Q: A lysine on a helix of the target, a CcdB family protein, is met by all three heavy-chain binding loops of an antibody Fv. What surrounds it in this pair of sequences?

Target: MQYVVYRTKGKNPDFPLMVDITSDIIGRINRRLVIPLMPSERLNGSPIPKRLTPVLLLNGAEYVLMTHEAATVPHTALGEEFCNASYCKGVIKSAFNFLTDGID

Starting design: VH: EVQLVQSGAEVKKPGSSVKVSCKASGYTFNDYYISWVRQAPGQGLEWMGEIDPLFDLTYYAQKFQGRVTITADESTSTAYMELSSLRSEDTAVYYCARQDYYYYNALDYWGQGTLVTVSS VL: NFMLTQPHSVSESPGKTVTISCTRSSGNVGAPLYQWYQQRPGSAPTTVIYRTKYRPSGVPDRFSGSIDSSSNSASLTISGLKTEDEADYYCQSTDNDGLDLVFGGGTKLTVL

Modelled complex:
Amino acid sequence: MQYVVYRTKGKNPDFPLMVDITSDIIGRINRRLVIPLMPSERLNGSPIPKRLTPVLLLNGAEYVLMTHEAATVPHTALGEEFCNASYCKGVIKSAFNFLTDGID
Amino acid sequence: EVQLVQSGAEVKKPGSSVKVSCKASGYTFNDYYISWVRQAPGQGLEWMGEIDPLFDLTYYAQKFQGRVTITADESTSTAYMELSSLRSEDTAVYYCARQDYYYYNALDYWGQGTLVTVSS
Amino acid sequence: NFMLTQPHSVSESPGKTVTISCTRSSGNVGAPLYQWYQQRPGSAPTTVIYRTKYRPSGVPDRFSGSIDSSSNSASLTISGLKTEDEADYYCQSTDNDGLDLVFGGGTKLTVL
Repeated sequence: MQYVVYRTKGKNPDFPLMVDITSDIIGRINRRLVIPLMPSERLNGSPIPKRLTPVLLLNGAEYVLMTHEAATVPHTALGEEFCNASYCKGVIKSAFNFLTDGID
Repeated sequence: EVQLVQSGAEVKKPGSSVKVSCKASGYTFNDYYISWVRQAPGQGLEWMGEIDPLFDLTYYAQKFQGRVTITADESTSTAYMELSSLRSEDTAVYYCARQDYYYYNALDYWGQGTLVTVSS
Repeated sequence: NFMLTQPHSVSESPGKTVTISCTRSSGNVGAPLYQWYQQRPGSAPTTVIYRTKYRPSGVPDRFSGSIDSSSNSASLTISGLKTEDEADYYCQSTDNDGLDLVFGGGTKLTVL
């Protein structure tokens, strides 16, 4: 479901969470466009433009939206719902627009 | 220690321009944004815009779009804010502030402020 | 017109607790992070709270920050008030797209 955050399935996944940004208009499709989320304390501090990788507050904790790691995944890679991040949709949309369109 | 040192006070006539400098030291200049914030006498803080000096990307508050130009020179670790077509309501203290680089949009170190007075 | 609204002034006695609110006119208070700045007359602002609830080094633990979803507000709480806490306080966040920085109108704290 669009703007729902899911736990990543698998053993030792690269990113613990991902947010589904696939439009609900498309309905149920096998592959979902997702953006990974990483706890802010786990980052190595590599320089990335801050408008591309904003911080979201999810269930009382800070997660970096790793917009440059956006990918499609099979819907079966999405684990349990962690939270609904639709209240952050403006920030998420702006970051994705920055990835695809830049400033202009 | 991180420092932001601004150019001195200026007195300007309406219709002219002012360019305020902000020299940074004590950190790697390209690792952080610089924001510009002004404060009219007896008034609150107002964000004008910011620059990412690493990518040379600038963003302006809509109120100042078309009148403000923010630039940076890595070789001198100096940011600049130029405000054109000055009016009396532009009389304010102008601050530069270092913006936390990665995630938080926090202004962690501030310059001392530059008073710009616009009077005829 | 997105705004962060603060009370114009608050006052309280030394040793007591004060809370300064910062209400979003639109968007969800839980989406962005909040900073609080202290400004004394003739001085540049200094940070007392960043990332909604954290204190920079050197800021006393009697300063705390929180959010409240029901009022759509962030808050700065100062317990054990001291006369040195008398200052102007500004909240700061971003607009609903996470782009522009936005300040609240400021609150003058008087310690009587």

A: That is target Lys50, with each chain numbered sequentially rather than by an antibody scheme. VH Tyr33 lies against it, VH Glu50 forms a salt bridge with it, and VH Asn105 adds a hydrogen bond. VL reaches target Arg51, Glu62, Tyr87, Cys88 and Ser94. All structures and binding effects described here come from computation, not experiment.

Q: Each trial is compared with the best design so far, the reference. What does VL Asp97Pro do?

A: In CDR-L3, VL Asp97 makes a backbone hydrogen bond with target Ser94. Predicted affinity is lower with proline, so the start remains the reference. The variant has no reliable modelled pose, but proline lacks an amide hydrogen and restricts the backbone, either of which could disturb this loop.

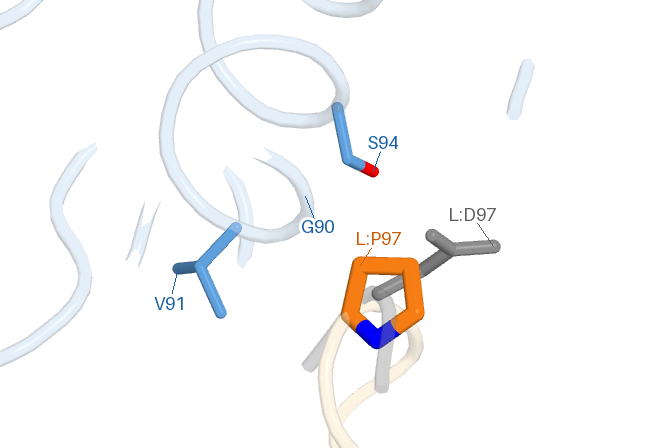
VL Asp97Pro is shown with the old side chain in gray, the new one in orange, and target Gly90, Val91 and Ser94 in blue. Here and below, any dashes link polar atoms that lie close in one sampled model; some don't hold up in repeat predictions, and the text doesn't count them.

Q: What about VL Asp97Tyr, at that same link to target Ser94?

A: Predicted affinity is about the same, and the edit is not kept. The ring rests on target Gly90, while the hydrogen bond disappears, as does the contact of VL Ala31 with target Cys88. Gains and losses may cancel.

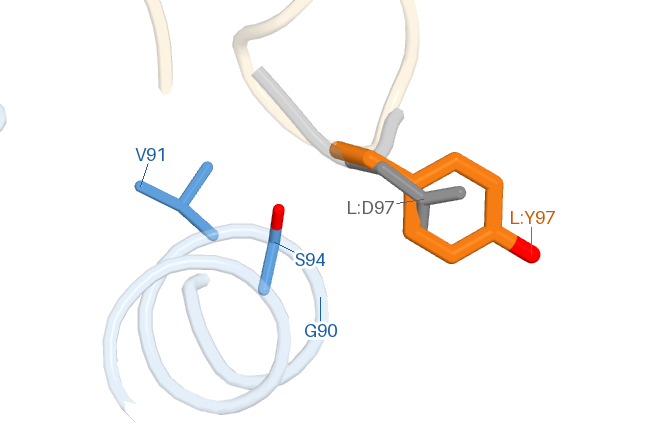
VL Asp97Tyr appears beside target Gly90, Val91 and Ser94.

Q: Further along CDR-L3, how does VL Asp100Pro fare?

A: The aspartate only grazes target Arg51. Replacing it leaves predicted affinity far lower, and the reference stands. With no dependable pose, contacts cannot explain the drop. Proline may distort the loop, and it removes a negative charge near the arginine.

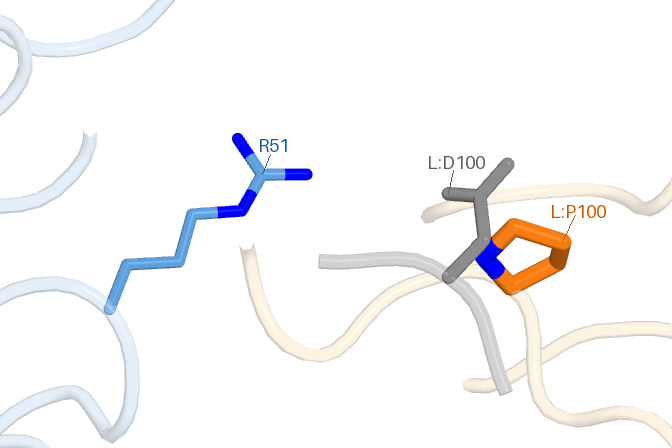
VL Asp100Pro is drawn with target Arg51.

Q: And VH Gln99Glu, in CDR-H3?

A: The glutamine sits just within reach of target Lys50. The edit leaves predicted affinity essentially unchanged and is set aside. Glutamate does form a salt bridge with the lysine, but the cost of stripping water from another charge, with VH Glu50 already there, may offset it.

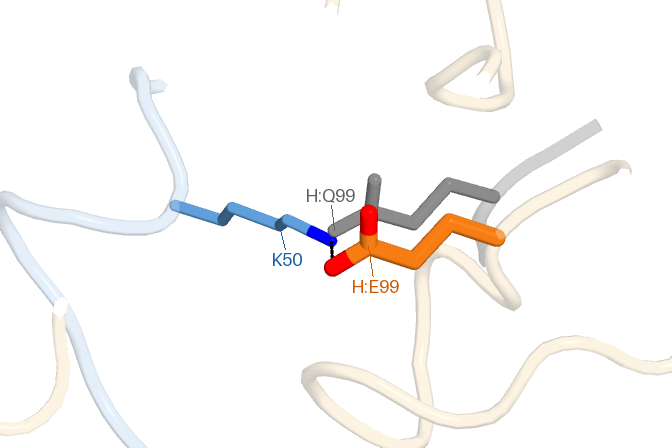
VH Gln99Glu is shown with target Lys50.

Q: What happens with VL Asp97Leu?

A: This again replaces the aspartate bonded to target Ser94. Predicted affinity holds about level, so aspartate stays. Leucine keeps the backbone bond and leans on target Gly90. Since tyrosine is also tolerated and proline is not, backbone geometry probably matters more here than the side chain.

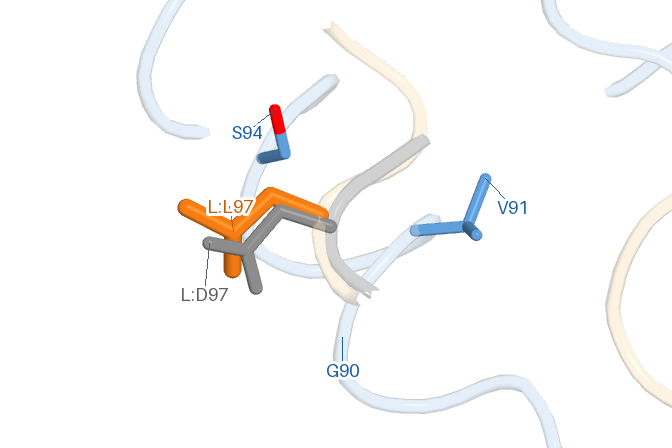
VL Asp97Leu appears with target Gly90, Val91 and Ser94.

Q: How does CDR-H2 respond to VH Tyr59Asn?

A: The tyrosine lies against target Arg51 and Ile103. Asparagine gives lower predicted affinity and is dropped. Its pose is uncertain, though a short polar side chain presumably cannot cover the surface that a ring does.

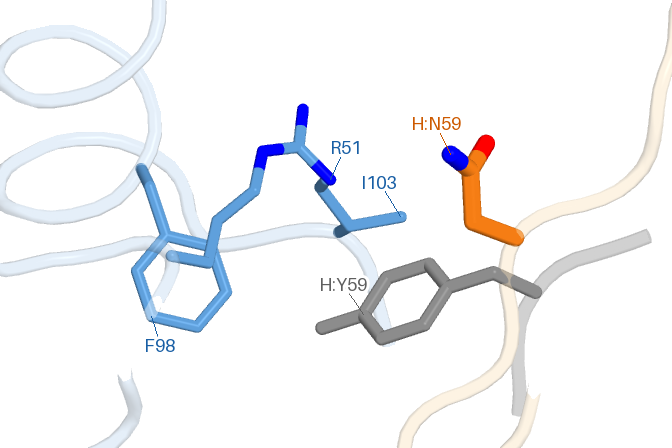
VH Tyr59Asn is drawn among target Arg51, Phe98 and Ile103.

Q: VH Tyr59Asp puts an acid where that ring meets target Arg51 and Ile103. What follows?

A: Predicted affinity is far lower, and tyrosine stays. No trustworthy pose supports a salt bridge to the arginine. The likely costs are the lost ring and a charge placed near the nonpolar target Ile103.

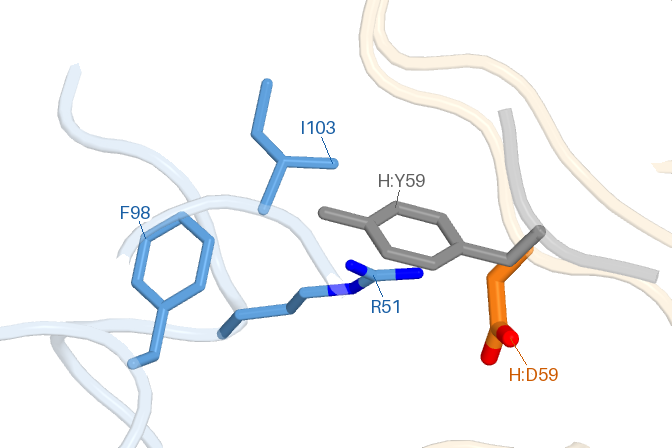
VH Tyr59Asp is shown among target Arg51, Phe98 and Ile103.

Q: What does VH Tyr102Lys do in CDR-H3?

A: This tyrosine brushes target Ser46, Ile48, Lys50 and Thr53. Predicted affinity is higher with lysine, and the variant becomes the reference. The new side chain only skims target Lys50, so its contacts do not explain the gain. Removing a bulky, poorly seated ring may be what helps.

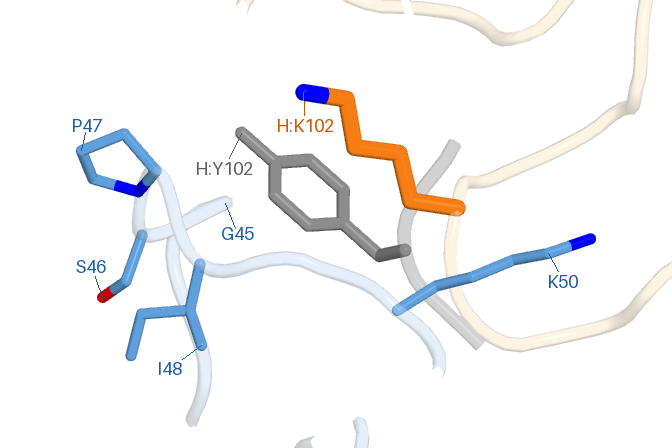
VH Tyr102Lys appears beside target Gly45, Ser46, Pro47, Ile48 and Lys50.

Q: And VH Tyr59Phe?

A: This takes the hydroxyl off the ring that meets target Arg51 and Ile103. There is little change in predicted affinity, and the edit is not carried forward. Phenylalanine contacts target Arg51 and Phe98. Taken with asparagine and aspartate, this suggests that the ring matters and the hydroxyl is dispensable.

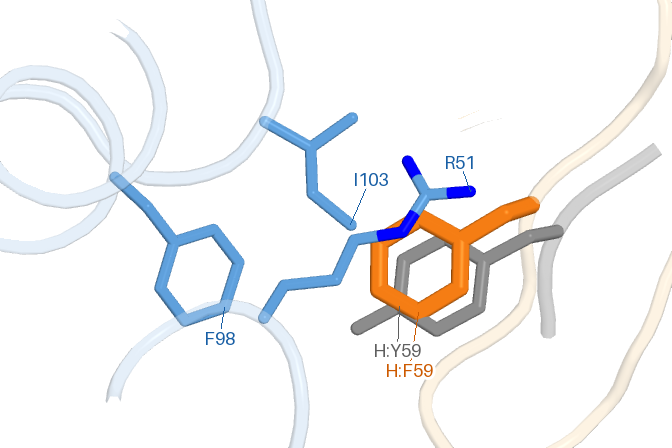
VH Tyr59Phe is drawn with target Arg51, Phe98 and Ile103.

Q: In CDR-L2, what comes of VL Arg51Val?

A: The arginine forms a salt bridge with Glu62 on a target strand. Predicted affinity comes out lower, so arginine is retained. Valine still touches the glutamate, and other contacts appear: VL Leu33 meets target Val55, VL Lys53 hydrogen-bonds to the backbone of target Gly60, and VL Tyr54 hydrogen-bonds to target Glu62. Apparently they do not repay the lost charge pair.

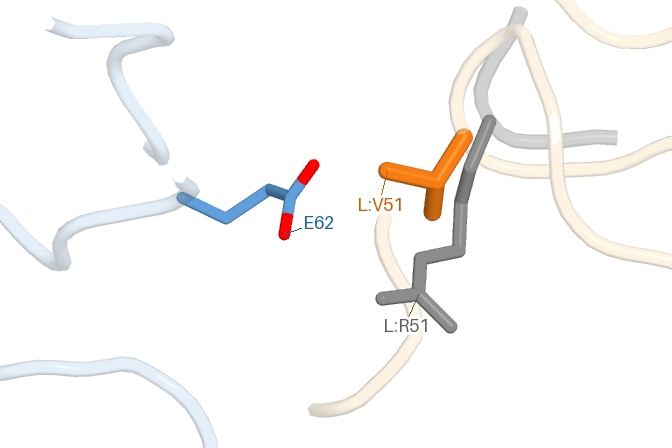
VL Arg51Val is shown with target Glu62.

Q: How about VH Tyr103Gly?

A: This CDR-H3 tyrosine sits against target Leu43, Val55 and Val64. With glycine, predicted affinity is far higher, and the edit joins VH Tyr102Lys in the reference. Glycine has only glancing contact with target Lys50 and Val55, so direct packing does not account for the gain. Its small size and backbone freedom may let the loop settle better.

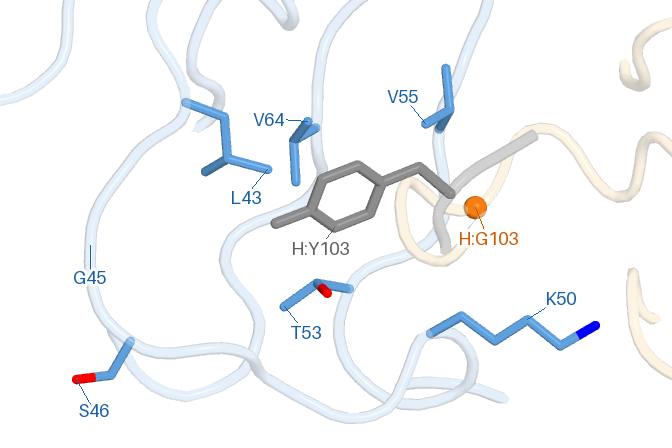
VH Tyr103Gly appears with target Leu43, Gly45, Ser46, Lys50, Thr53, Val55 and Val64.

Q: What is the effect of VL Pro32Phe, in CDR-L1?

A: The proline has no lasting contact with the target. The variant has higher predicted affinity and takes over as the reference. Phenylalanine lightly touches target Leu57 and Val91, while VL Ala31 loses contact with target Cys88. A little nonpolar cover may help, as may release from proline's rigidity.

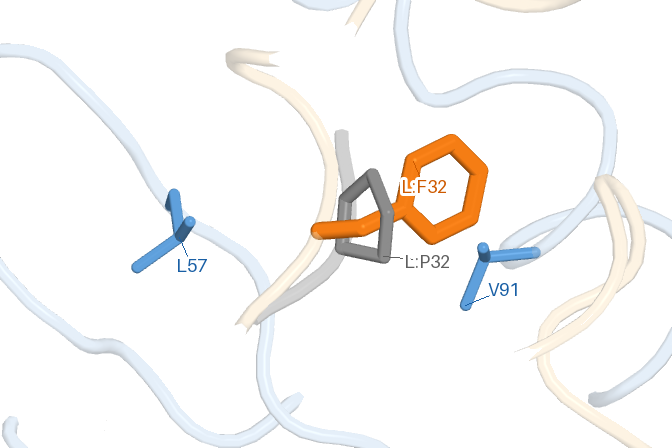
VL Pro32Phe is drawn near target Leu57 and Val91.

Q: And next door, VL Ala31Trp?

A: The alanine nestles against Tyr87 in a target loop. Tryptophan makes predicted affinity much lower and is discarded. It still meets that tyrosine, but VL Asn28 no longer does. VL Leu33 now contacts target Glu62, and VH Leu57 contacts target Phe98. Such scattered changes suggest that the large ring shifts how the Fv sits.

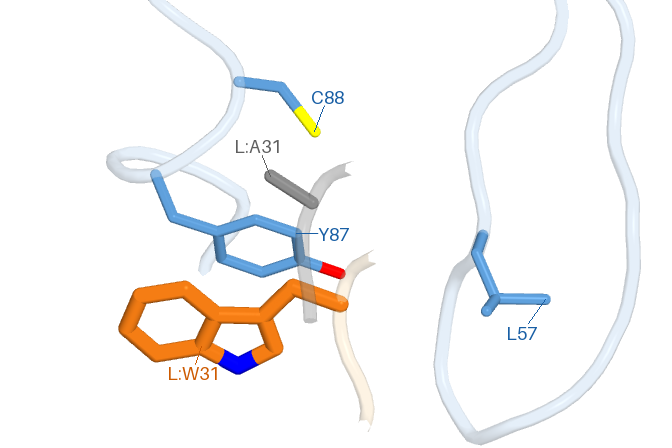
VL Ala31Trp is shown with target Leu57, Tyr87 and Cys88.

Q: What does VH Tyr101Phe do?

A: This CDR-H3 tyrosine rests on target Pro47 and Ile48. Without its hydroxyl, predicted affinity is lower, and the reference holds. Phenylalanine makes only faint contact with target Arg42 and Lys50. The hydroxyl may help position the ring, although no specific hydrogen bond is evident.

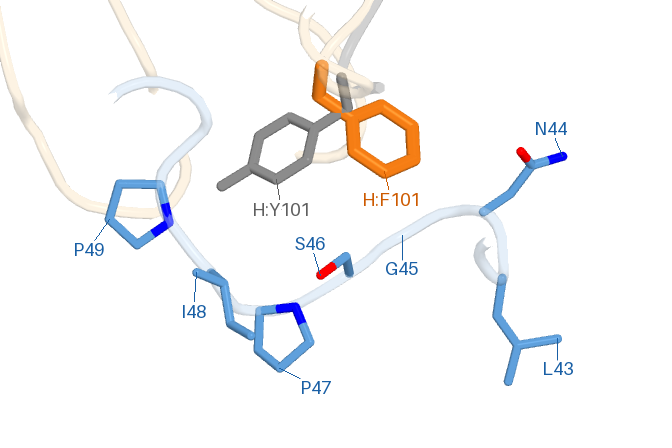
VH Tyr101Phe appears along the target stretch from Leu43 to Pro49.

Q: With VL Phe32 now present, what about VH Gly103Tyr?

A: The glycine just reaches target Lys50 and Val55. Restoring tyrosine results in lower predicted affinity, so glycine remains. The ring again lies on target Leu43 and Val55, suggesting that this packing costs more in loop fit than it returns.

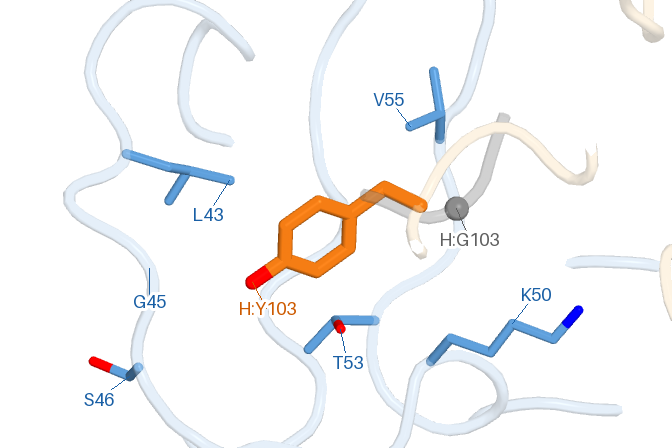
VH Gly103Tyr is drawn with target Leu43, Gly45, Ser46, Lys50, Thr53 and Val55.

Q: VH Gly103Ser puts a smaller side chain at that spot beside target Lys50 and Val55. How does it compare?

A: Predicted affinity is lower than the reference's, and serine is not kept. It hydrogen-bonds to the backbone of target Lys50 and Thr53 and touches target Pro54. Both serine and tyrosine add contacts yet trail glycine, which points to a need for flexibility or close approach.

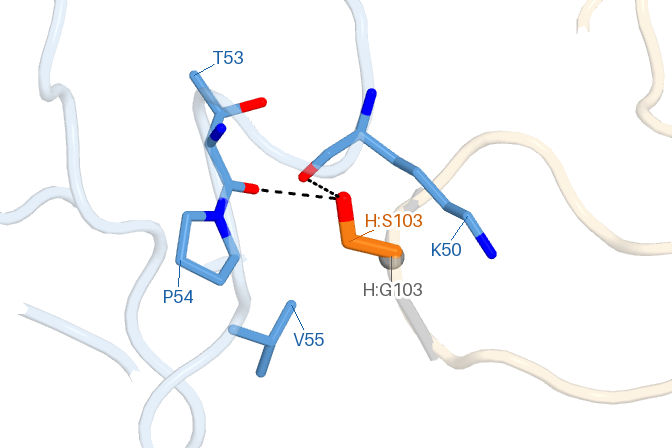
VH Gly103Ser is shown with target Lys50, Thr53, Pro54 and Val55.

Q: What happens with VL Gly98Leu, in CDR-L3?

A: This glycine has marginal contact with target Val91. Predicted affinity is far lower with leucine, and the reference is unchanged. Leucine presses on that valine and VH Leu57 gains target Phe98, but VH Phe55 loses target Pro47 and Ile48, and VL Asn28 loses target Tyr87. The added bulk may tilt the Fv away from those contacts.

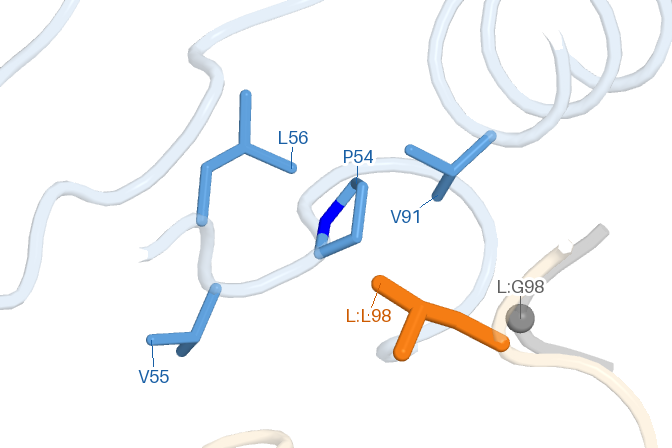
VL Gly98Leu appears with target Pro54, Val55, Leu56 and Val91.

Q: Which design is best overall?

A: It carries VH Tyr102Lys/Tyr103Gly and VL Pro32Phe. Its predicted affinity is far higher than that of the start, and its interface is modelled with confidence.

Its sequence is: VH: EVQLVQSGAEVKKPGSSVKVSCKASGYTFNDYYISWVRQAPGQGLEWMGEIDPLFDLTYYAQKFQGRVTITADESTSTAYMELSSLRSEDTAVYYCARQDYKGYNALDYWGQGTLVTVSS VL: NFMLTQPHSVSESPGKTVTISCTRSSGNVGAFLYQWYQQRPGSAPTTVIYRTKYRPSGVPDRFSGSIDSSSNSASLTISGLKTEDEADYYCQSTDNDGLDLVFGGGTKLTVL

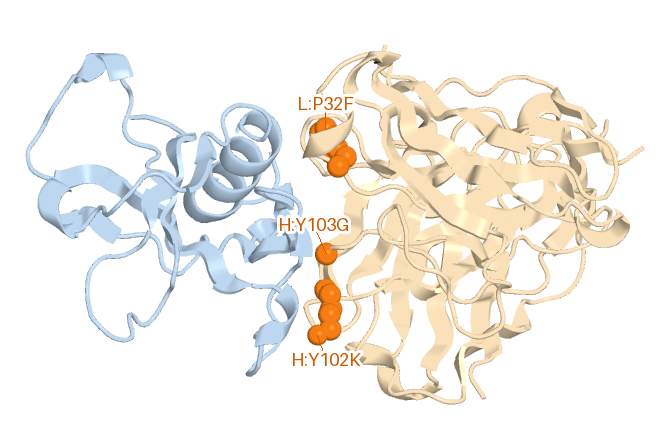
The whole final complex shows the target in pale blue and the binder in pale orange, with side chains that differ from the start as orange spheres.

Q: What does this target want from a binder?

A: The predictions favor polar partners around target Lys50: a salt bridge from VH Glu50 and hydrogen bonds from VH Tyr33, Gln99 and Asn105. They also favor opposite charges, with VL Arg51 facing target Glu62 and VL Asp100 facing target Arg51, both salt bridges in the best design.

Around these, the models favor nonpolar cover. VH Leu54, Phe55, Leu57 and Tyr101 cover the target loop from Pro47 to Pro49, with tyrosine preferred over phenylalanine at VH position 101. VH position 59 needs a ring against target Arg51, and either of those two serves. VH Tyr104 and VL Leu33 cover target Val55 and Leu57, and VL Leu99 lies against target Arg51 and Ser94. Among the lighter contacts, lysine beats tyrosine at VH position 102, and phenylalanine beats proline at VL position 32.

The predictions favor staying small at VH Gly103, VL Gly98 and VL Ala31. They disfavor proline at VL positions 97 and 100, short polar residues at VH position 59, and bulk that gains a local contact while unsettling the rest of the interface.